Target, the ATP-binding domain region of the lipid A export ATP-binding/permease protein MsbA from Actinomycetes: MREVVLVASHDADLFPGTITENISAGPYVDEALTAAAVDEVASALPNGVATAVTERGRSLSGGQRQRVALARALAVDAPVLVLHDPTTAVDTVTEARIAAGLAALRRGRTTIIVTTSPALLATTDRVVLLDDGRIVEQGSHAVLAARADYRAAVLA
Binder, a 76-residue minibinder, as it stood at the start: SSALRRTARRLRREFERNGFLYEMDDGQRERLLEELEEFFSEFSRADLRALLPIIEYLASYMAGRLVGIVISKRRR

A model of the two together, with the target as the first chain:
Amino acid sequence: MREVVLVASHDADLFPGTITENISAGPYVDEALTAAAVDEVASALPNGVATAVTERGRSLSGGQRQRVALARALAVDAPVLVLHDPTTAVDTVTEARIAAGLAALRRGRTTIIVTTSPALLATTDRVVLLDDGRIVEQGSHAVLAARADYRAAVLA
Amino acid sequence: SSALRRTARRLRREFERNGFLYEMDDGQRERLLEELEEFFSEFSRADLRALLPIIEYLASYMAGRLVGIVISKRRR
């Protein structure tokens, strides 16, 4: 059975091995590394992407772990990718870079990001606002930002 | 949750009527539901199961696109 829909967790456990070994889940490792800003993680480490990840990735910060986990999901190149809050521990500047890289890499593929991050939402083609199990509104992030209920969920 | 289930039923009928093609089999749905339960702890299993047709709908109608979902928490 082939995986058509992939759900990626922001807190997925990394396994023992190098950063590269953790990301080698599919054909697009190099592109995924760049899109998730793992090259920056590697540049901060003496052994780069060959850095050994200890049990459950404790040698990495939360934001570094999130970037490696995101890169792993991206490298699979699944037809449909569902991401849940992939950058909650990542700083704002890096998050903006990741948002752009993710959008570029996933062009032509289907990606659904469940998040309240303005940086991620700003790069999407459409945002769907759900409240009490209903689709309340749809539109670009910029248009929805005029709504008080949207701002309460996103900008708070 | 009944609102989510009504929305999911409406979207499901729209899929069937229009013949849009992405549809998870039962195994795929169960795996997705398990993943959603892990990450959306504020929702019941019944509510998350109702979210599945919304994901299927978005995968069909927003093919090749990047879609954000914002889930409003019902509170002040």

The site on the target was a β-sheet edge with its surroundings. Two target strands, Thr110 to Val114 and Arg126 to Asp131, offered open backbone and aliphatic side chains. Beside them lay a greasy patch (Val4 to Val7, Val80, Val82, His84) and an acidic corner at Asp131 and Asp132. The binder laid its own strand, Arg65 to Ile71, between the two target strands, pairing backbone to backbone with both. Its Leu66, Ile69 and Val70 packed on target aliphatics, while Phe39 and Phe40 on its second helix covered Val7, His84 and Val114. Structures and outcomes alike were computed; the verdicts speak of predicted interface quality, and no experiment stands behind them.

The first mutant carried Ala63Ser and Val67Arg. Binder Ala63 sat in a loop, just grazing target Thr110; Val67, mid-strand, paired through its backbone with target Thr111 and Ile113. The double mutant was modelled as a far weaker binder than the working design, which stayed unchanged. No placement was firm enough to yield new contacts. A long, charged side chain probably suited this buried strand poorly, though the two replacements were not separated.

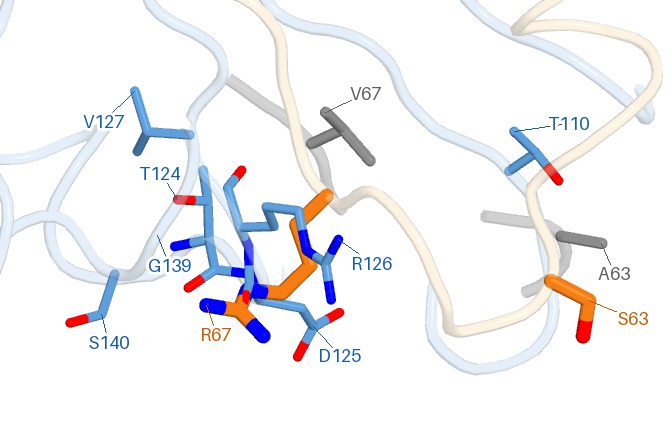
Val67Arg and Ala63Ser laid onto the earlier design's pose, near target Thr124, Asp125 and Arg126; old side chain gray, new one orange, target residues blue. In every panel, a dashed line is a polar contact in that particular model; only those that persist from model to model count as bonds in the text.

Next came Leu32Val and Ser72Ala. Binder Leu32, on helix 2, had no steady target contact; Ser72, just past the strand, paired by backbone with target Leu130 and packed on Asp131. With both made, recognition of the target was predicted to continue essentially unaltered, and neither was carried forward. Val32 now packed on target Val5, binder Leu58 gained Ile112, and Ala72 kept both of serine's contacts. The serine hydroxyl had apparently contributed little.

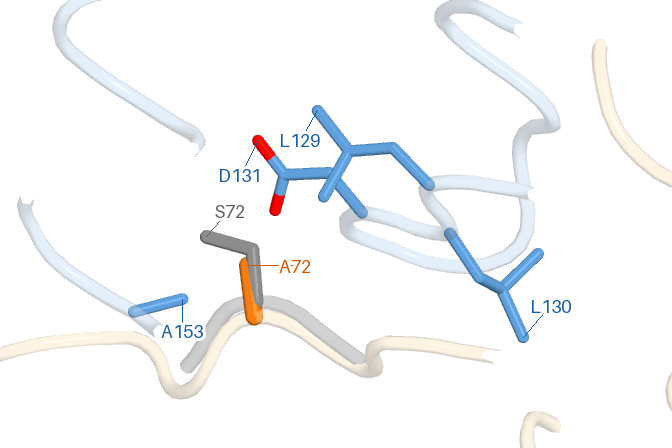
Ser72Ala beside target Leu130, Asp131 and Ala153.

The third mutant combined Arg31His, Glu35Gly and Val67Pro. Binder Arg31 and Glu35, both on helix 2, had no steady contact, while Val67 held its backbone pairing with target Thr111 and Ile113. Introduced together, they gave a predicted affinity that was compromised, and the working design stood. The model settled on no reliable pose. Proline lacks the backbone N-H that strand pairing uses, a likely part of the trouble, but the helix replacements may have shared in it.

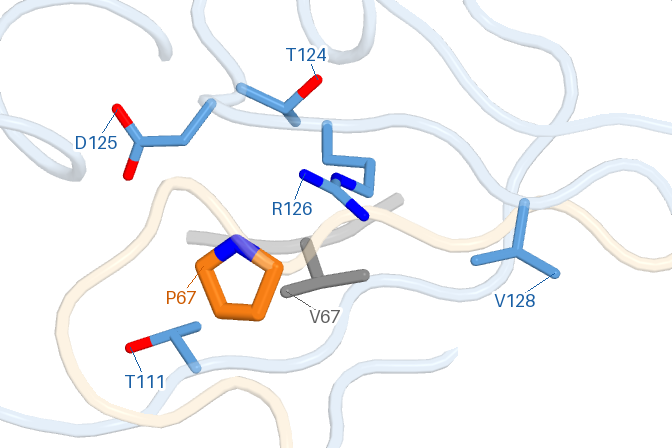
Val67Pro laid onto the earlier design's pose, near target Thr111, Asp125 and Val128.

Arg31Ile, Phe40Arg and Ile55Pro followed. Binder Arg31 was again without steady contact; Phe40 packed on target His84 and Val114; Ile55, on helix 3, only brushed Ile112. This mutant was expected to bind less tightly than the working design, and was dropped. Its contacts could not be read with confidence. Arginine in place of an aromatic ring probably cost greasy cover, and proline within a helix may have disturbed the fold; the result does not divide the blame.

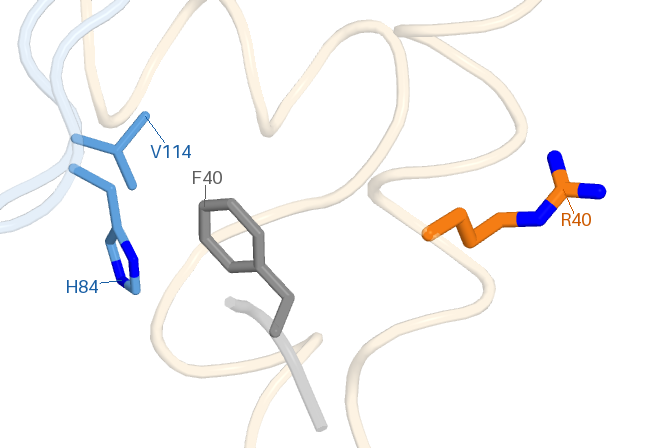
Phe40Arg laid onto the earlier design's pose, near target His84 and Val114.

The next mutant held Ala3Val, Glu35Met and Ile69Asn. Binder Ala3 lightly touched target Asp132 and Gly133, and Glu35 had no steady contact. Ile69 did much more: it packed on target Ile112, Val114 and Leu130 and paired by backbone with Ile113 and Thr115. Together the replacements were predicted to weaken binding greatly, so none was kept. Again no trustworthy interface emerged. A polar amide among aliphatic side chains is the likeliest fault, though not an isolated one.

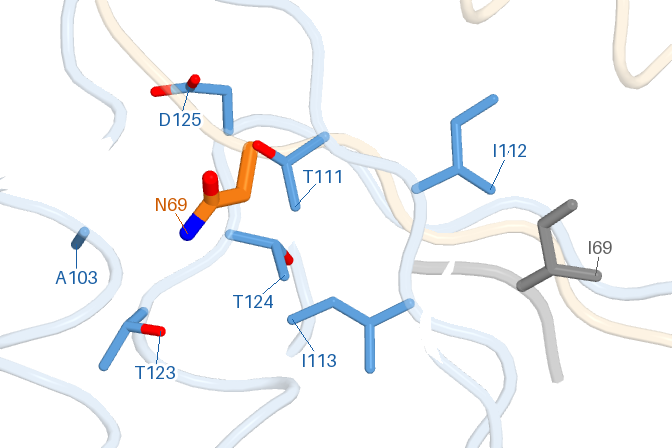
Ile69Asn laid onto the earlier design's pose, near target Ile112, Ile113 and Thr124.

Then Arg12Glu, Gln28Glu and Ser72Arg were made together. Binder Arg12 (helix 1) and Gln28 (helix 2) had no steady contact; Ser72 had its backbone pairing with target Leu130 and its packing on Asp131. The mutant was modelled as seemingly a stronger binder, and all three replacements entered the working design. Arg72 kept the serine's contacts and added a salt bridge with target Asp131, a sensible match of opposite charges. Binder Phe15 and Leu36 also gained packing on Val5 and Val7, so the credit remained shared.

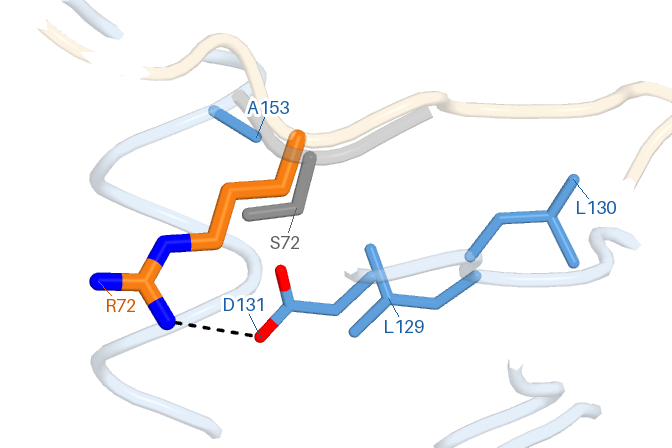
Ser72Arg beside target Leu130, Asp131 and Ala153.

On that design, Ser41Pro, Gly64Pro and Ile69Val were tried. Binder Ser41 had no steady contact; Gly64 made a backbone hydrogen bond to target Thr110; Ile69 had the packing and pairing already described. Recognition of the target was predicted to deteriorate, and the working design was retained. Pro64 packed on target Gly108 and Arg109 but lost the bond to Thr110. Val69 kept its pairing and its packing on Val114 and Leu130, giving up only Ile112. The prolines' rigidity looked the likelier problem, without proof.

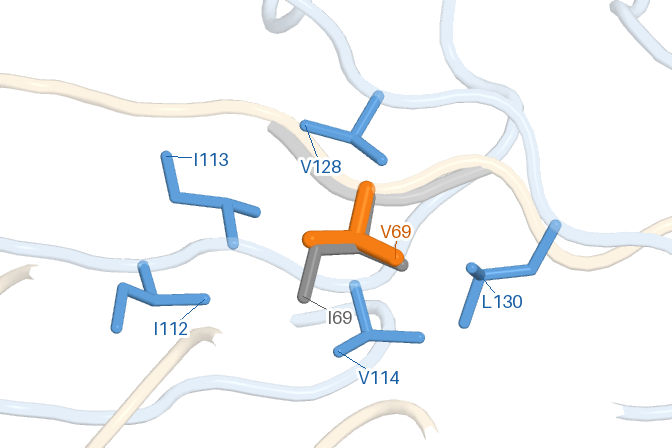
Ile69Val beside target Ile112, Val114 and Leu130.

Met24Ile, Ala63Phe and Arg65Lys came next. Binder Met24, in a loop, had no steady contact; Ala63 grazed target Thr110; Arg65, opening the strand, paired by backbone with Arg109 and Thr111 and packed on Asp125. The predicted affinity was compromised, and nothing was carried forward. The whole pose shifted. Lys65 kept Thr111 and Asp125 but not the pairing with Arg109, and binder Phe39 lost its packing on Val82 and His84. These contacts do not show which replacement was responsible.

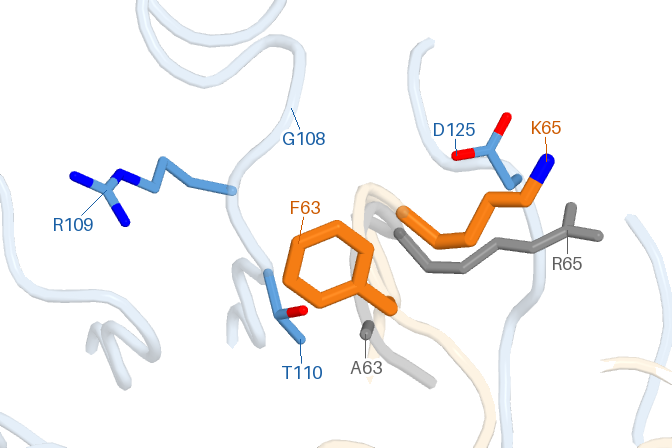
Arg65Lys and Ala63Phe beside target Arg109, Thr110 and Asp125.

A smaller set, Met24Ile and Glu28Leu, changed two binder positions that both lacked steady target contact. Even so, the mutant was expected to bind less tightly than the working design, which stayed in place. The new side chains touched nothing steadily either. Elsewhere, binder Leu32 gained target Val5 and Phe40 gained Val7 and His84, while Phe15 lost Val5 and Phe39 lost Val82 and His84. That exchange does not clearly explain the decline.

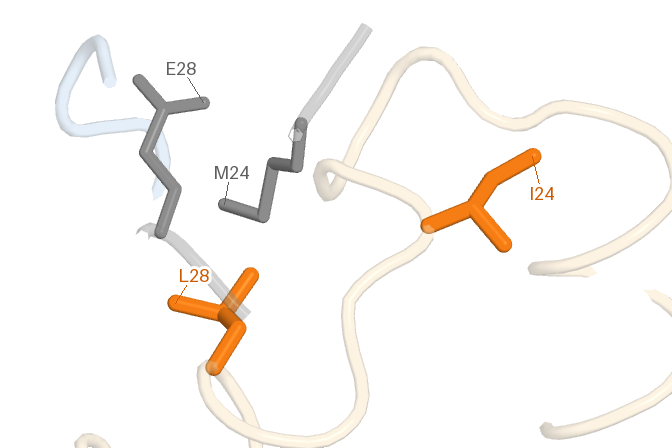
Glu28Leu and Met24Ile, with the old binder laid onto the new pose; no target residue lies close enough to be drawn.

Three hydrophobic exchanges followed: Phe39Trp, Phe43Ile and Leu51Ile. Binder Phe39 packed on target Val7, Ala8, Val82 and His84, with a backbone hydrogen bond to Ser9; Phe43 packed on His84 and Val114; Leu51 only skimmed Val114 and Leu130. Binding was predicted to stay much as it was, and the working design was not altered. Trp39 kept Val7 and the bond to Ser9, Ile43 kept His84, and Ile51 packed on Leu130. All three remained hydrophobic, which may be why losses and gains roughly balanced.

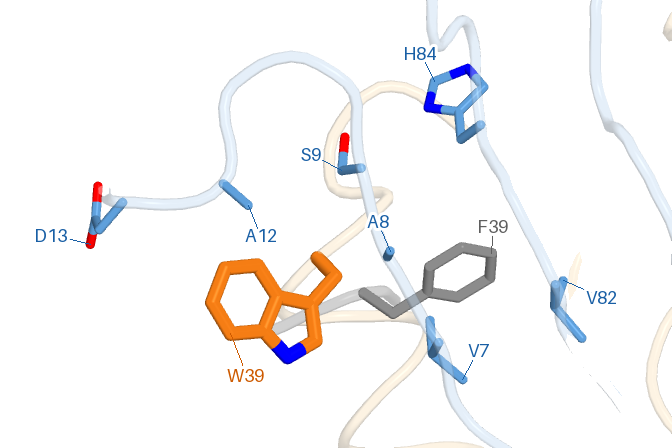
Phe39Trp beside target Val7, Ser9, Val82 and His84.

Glu14Ala was then paired with Ile69Val. Binder Glu14, on helix 1, had no steady contact; Ile69 again packed on target Ile112, Val114 and Leu130 and paired with Ile113 and Thr115. This mutant was modelled as seemingly a stronger binder, and both replacements were carried forward. Val69 kept the pairing and two of its three packing partners. Valine is still a branched aliphatic, so it plausibly suits the strand, but the gain cannot be assigned to either replacement.

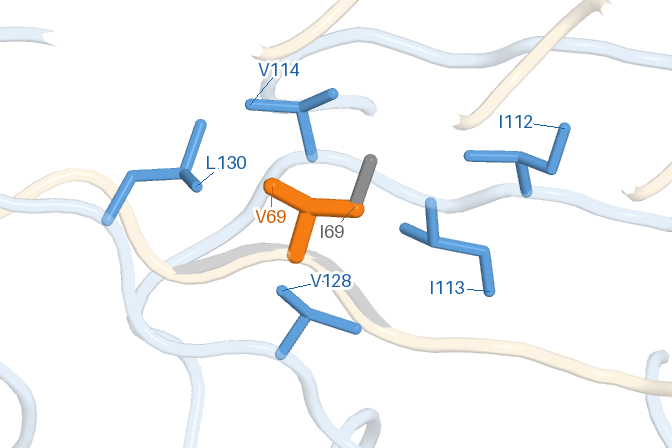
Ile69Val beside target Ile112, Val114 and Leu130.

Arg65Lys, Val69Ala and Arg74Lys were tested on the new working design. Binder Arg65 paired by backbone with target Arg109 and Thr111; Val69 paired with Ile113 and Thr115 and packed on Val114 and Leu130; Arg74 held a salt bridge with Asp131. Recognition was predicted to deteriorate badly, and all three were discarded. Lys65 lost the Arg109 pairing, Ala69 lost Leu130, and Lys74 moved its salt bridge to Asp132. Alanine is probably too small to fill the space at 69, though it did not act alone.

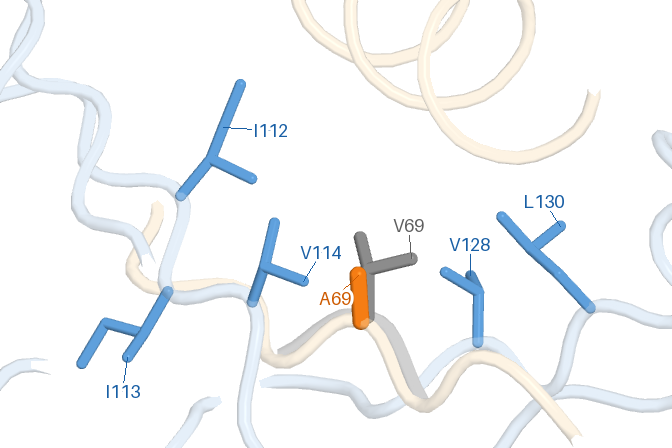
Val69Ala beside target Ile112, Val114 and Leu130.

Leu66Ala and Arg72Glu came together. Binder Leu66 packed on target Leu102, Ala103, Thr111, Ile113, Thr123 and Thr124 and made backbone bonds with Asp125; Arg72 had its salt bridge with Asp131, packing on Ala153 and backbone pairing with Leu130. The pair gave a predicted affinity that was compromised, and the working design held. Ala66 kept the backbone bonds but packed only on Thr124, and Glu72 lost the salt bridge. Lost bulk and a reversed charge both fit the decline.

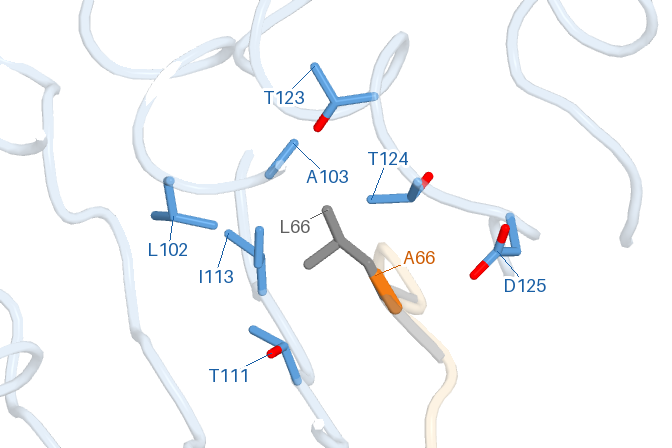
Leu66Ala beside target Leu102, Ala103, Ile113 and Asp125.

The next mutant enlarged two neighbors, through Gly64Leu and Leu66Tyr. Binder Gly64 lay lightly against target Gly108 to Thr110 and Asp125; Leu66 had the broad packing just listed. It was expected to bind less tightly than the working design, and was set aside. Leu64 packed on Gly108. Tyr66 kept all of leucine's contacts and added Arg106 and a hydrogen bond to the backbone of Ala103, so the contacts at 66 do not account for the loss.

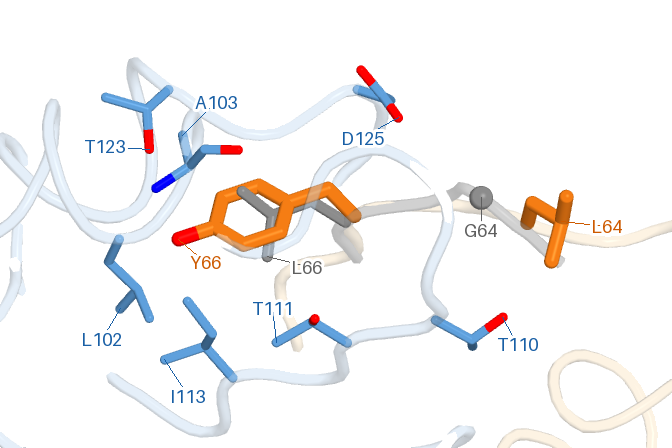
Leu66Tyr and Gly64Leu beside target Leu102, Ala103, Thr110 and Asp125.

Ala46Tyr and Leu58Ile, both on helix 3, followed. Binder Ala46 brushed target Asp132 and Gly133; Leu58 packed on Ile112. Together they were predicted to weaken binding, so neither was adopted. Tyr46 still only brushed the same residues, and Ile58 still packed on Ile112. Farther off, Met24 lost Glu3, and Leu36 and Phe39 both lost Leu6. Why changes on helix 3 should do this is not evident from the contacts.

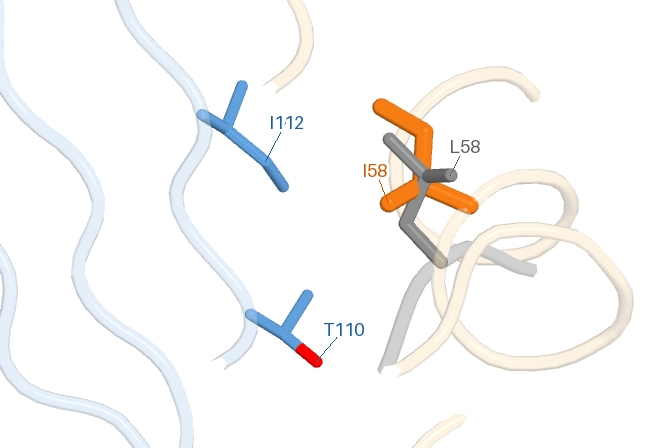
Leu58Ile beside target Thr110 and Ile112.

Last came Phe40Met and Asp47Ser. Binder Phe40 by then had no steady target contact; Asp47, on helix 3, made a hydrogen bond to the backbone of target Gly133. The mutant was modelled as seemingly a stronger binder, and both replacements joined the working design. Ser47 merely grazed Leu130 and Gly133, while binder Glu28 gained Arg2 and Leu32 gained Val4. Removing a negative charge near target Asp132 may have helped, but the two replacements were never separated.

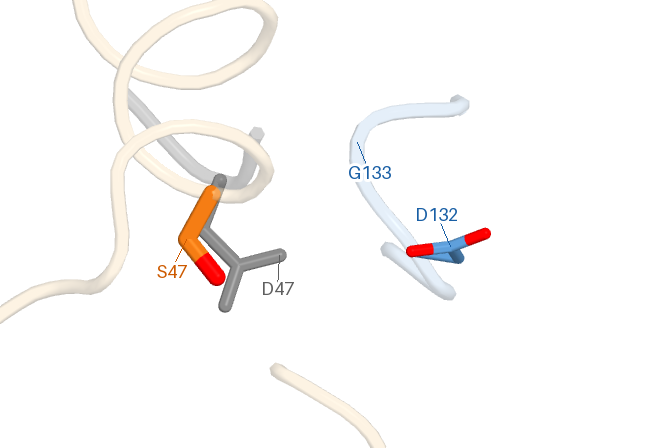
Asp47Ser beside target Asp132 and Gly133.

That left the overall best design, with Arg12Glu, Glu14Ala, Gln28Glu, Phe40Met, Asp47Ser, Ile69Val and Ser72Arg, predicted to be a far stronger binder than the start: SSALRRTARRLERAFERNGFLYEMDDGERERLLEELEEFMSEFSRASLRALLPIIEYLASYMAGRLVGVVIRKRRR

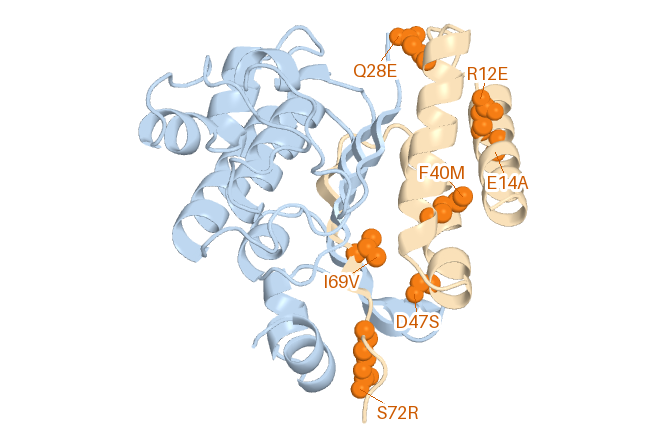
The whole final complex, target pale blue and binder pale orange, with the side chains that differ from the start as orange spheres.

Taken together, the predictions favor a binder that completes the target's sheet. Its strand, 65 to 71, should keep its backbone free to pair and its side chains aliphatic. Leucine served best at 66, where alanine and tyrosine both appeared in weaker mutants. Isoleucine or valine suited 69; asparagine and alanine there came with large predicted losses. Arginine or proline at 67, and proline or leucine at 64, also belonged to weaker sets, though never alone. Position 72, facing Asp131, favors arginine: serine and alanine looked equivalent there, and glutamate gave up the salt bridge.

Around the strand, the patch from Val4 to His84 wants hydrophobic cover from positions 20, 32, 36, 39 and 43, with some latitude in shape. Position 40 accepted methionine, while arginine came in a weaker set. Helix 3 wants small or aliphatic residues at 50, 51, 54, 55, 58 and 59. In the final model, Glu28 and Glu35 met the target's Met1 and Arg2, and Glu42 bonded with Ser9 and His10, so acidic side chains seem worth keeping there. What to avoid is proline in the strand or its approach, polar or charged groups among the aliphatics, and negative charge facing Asp131.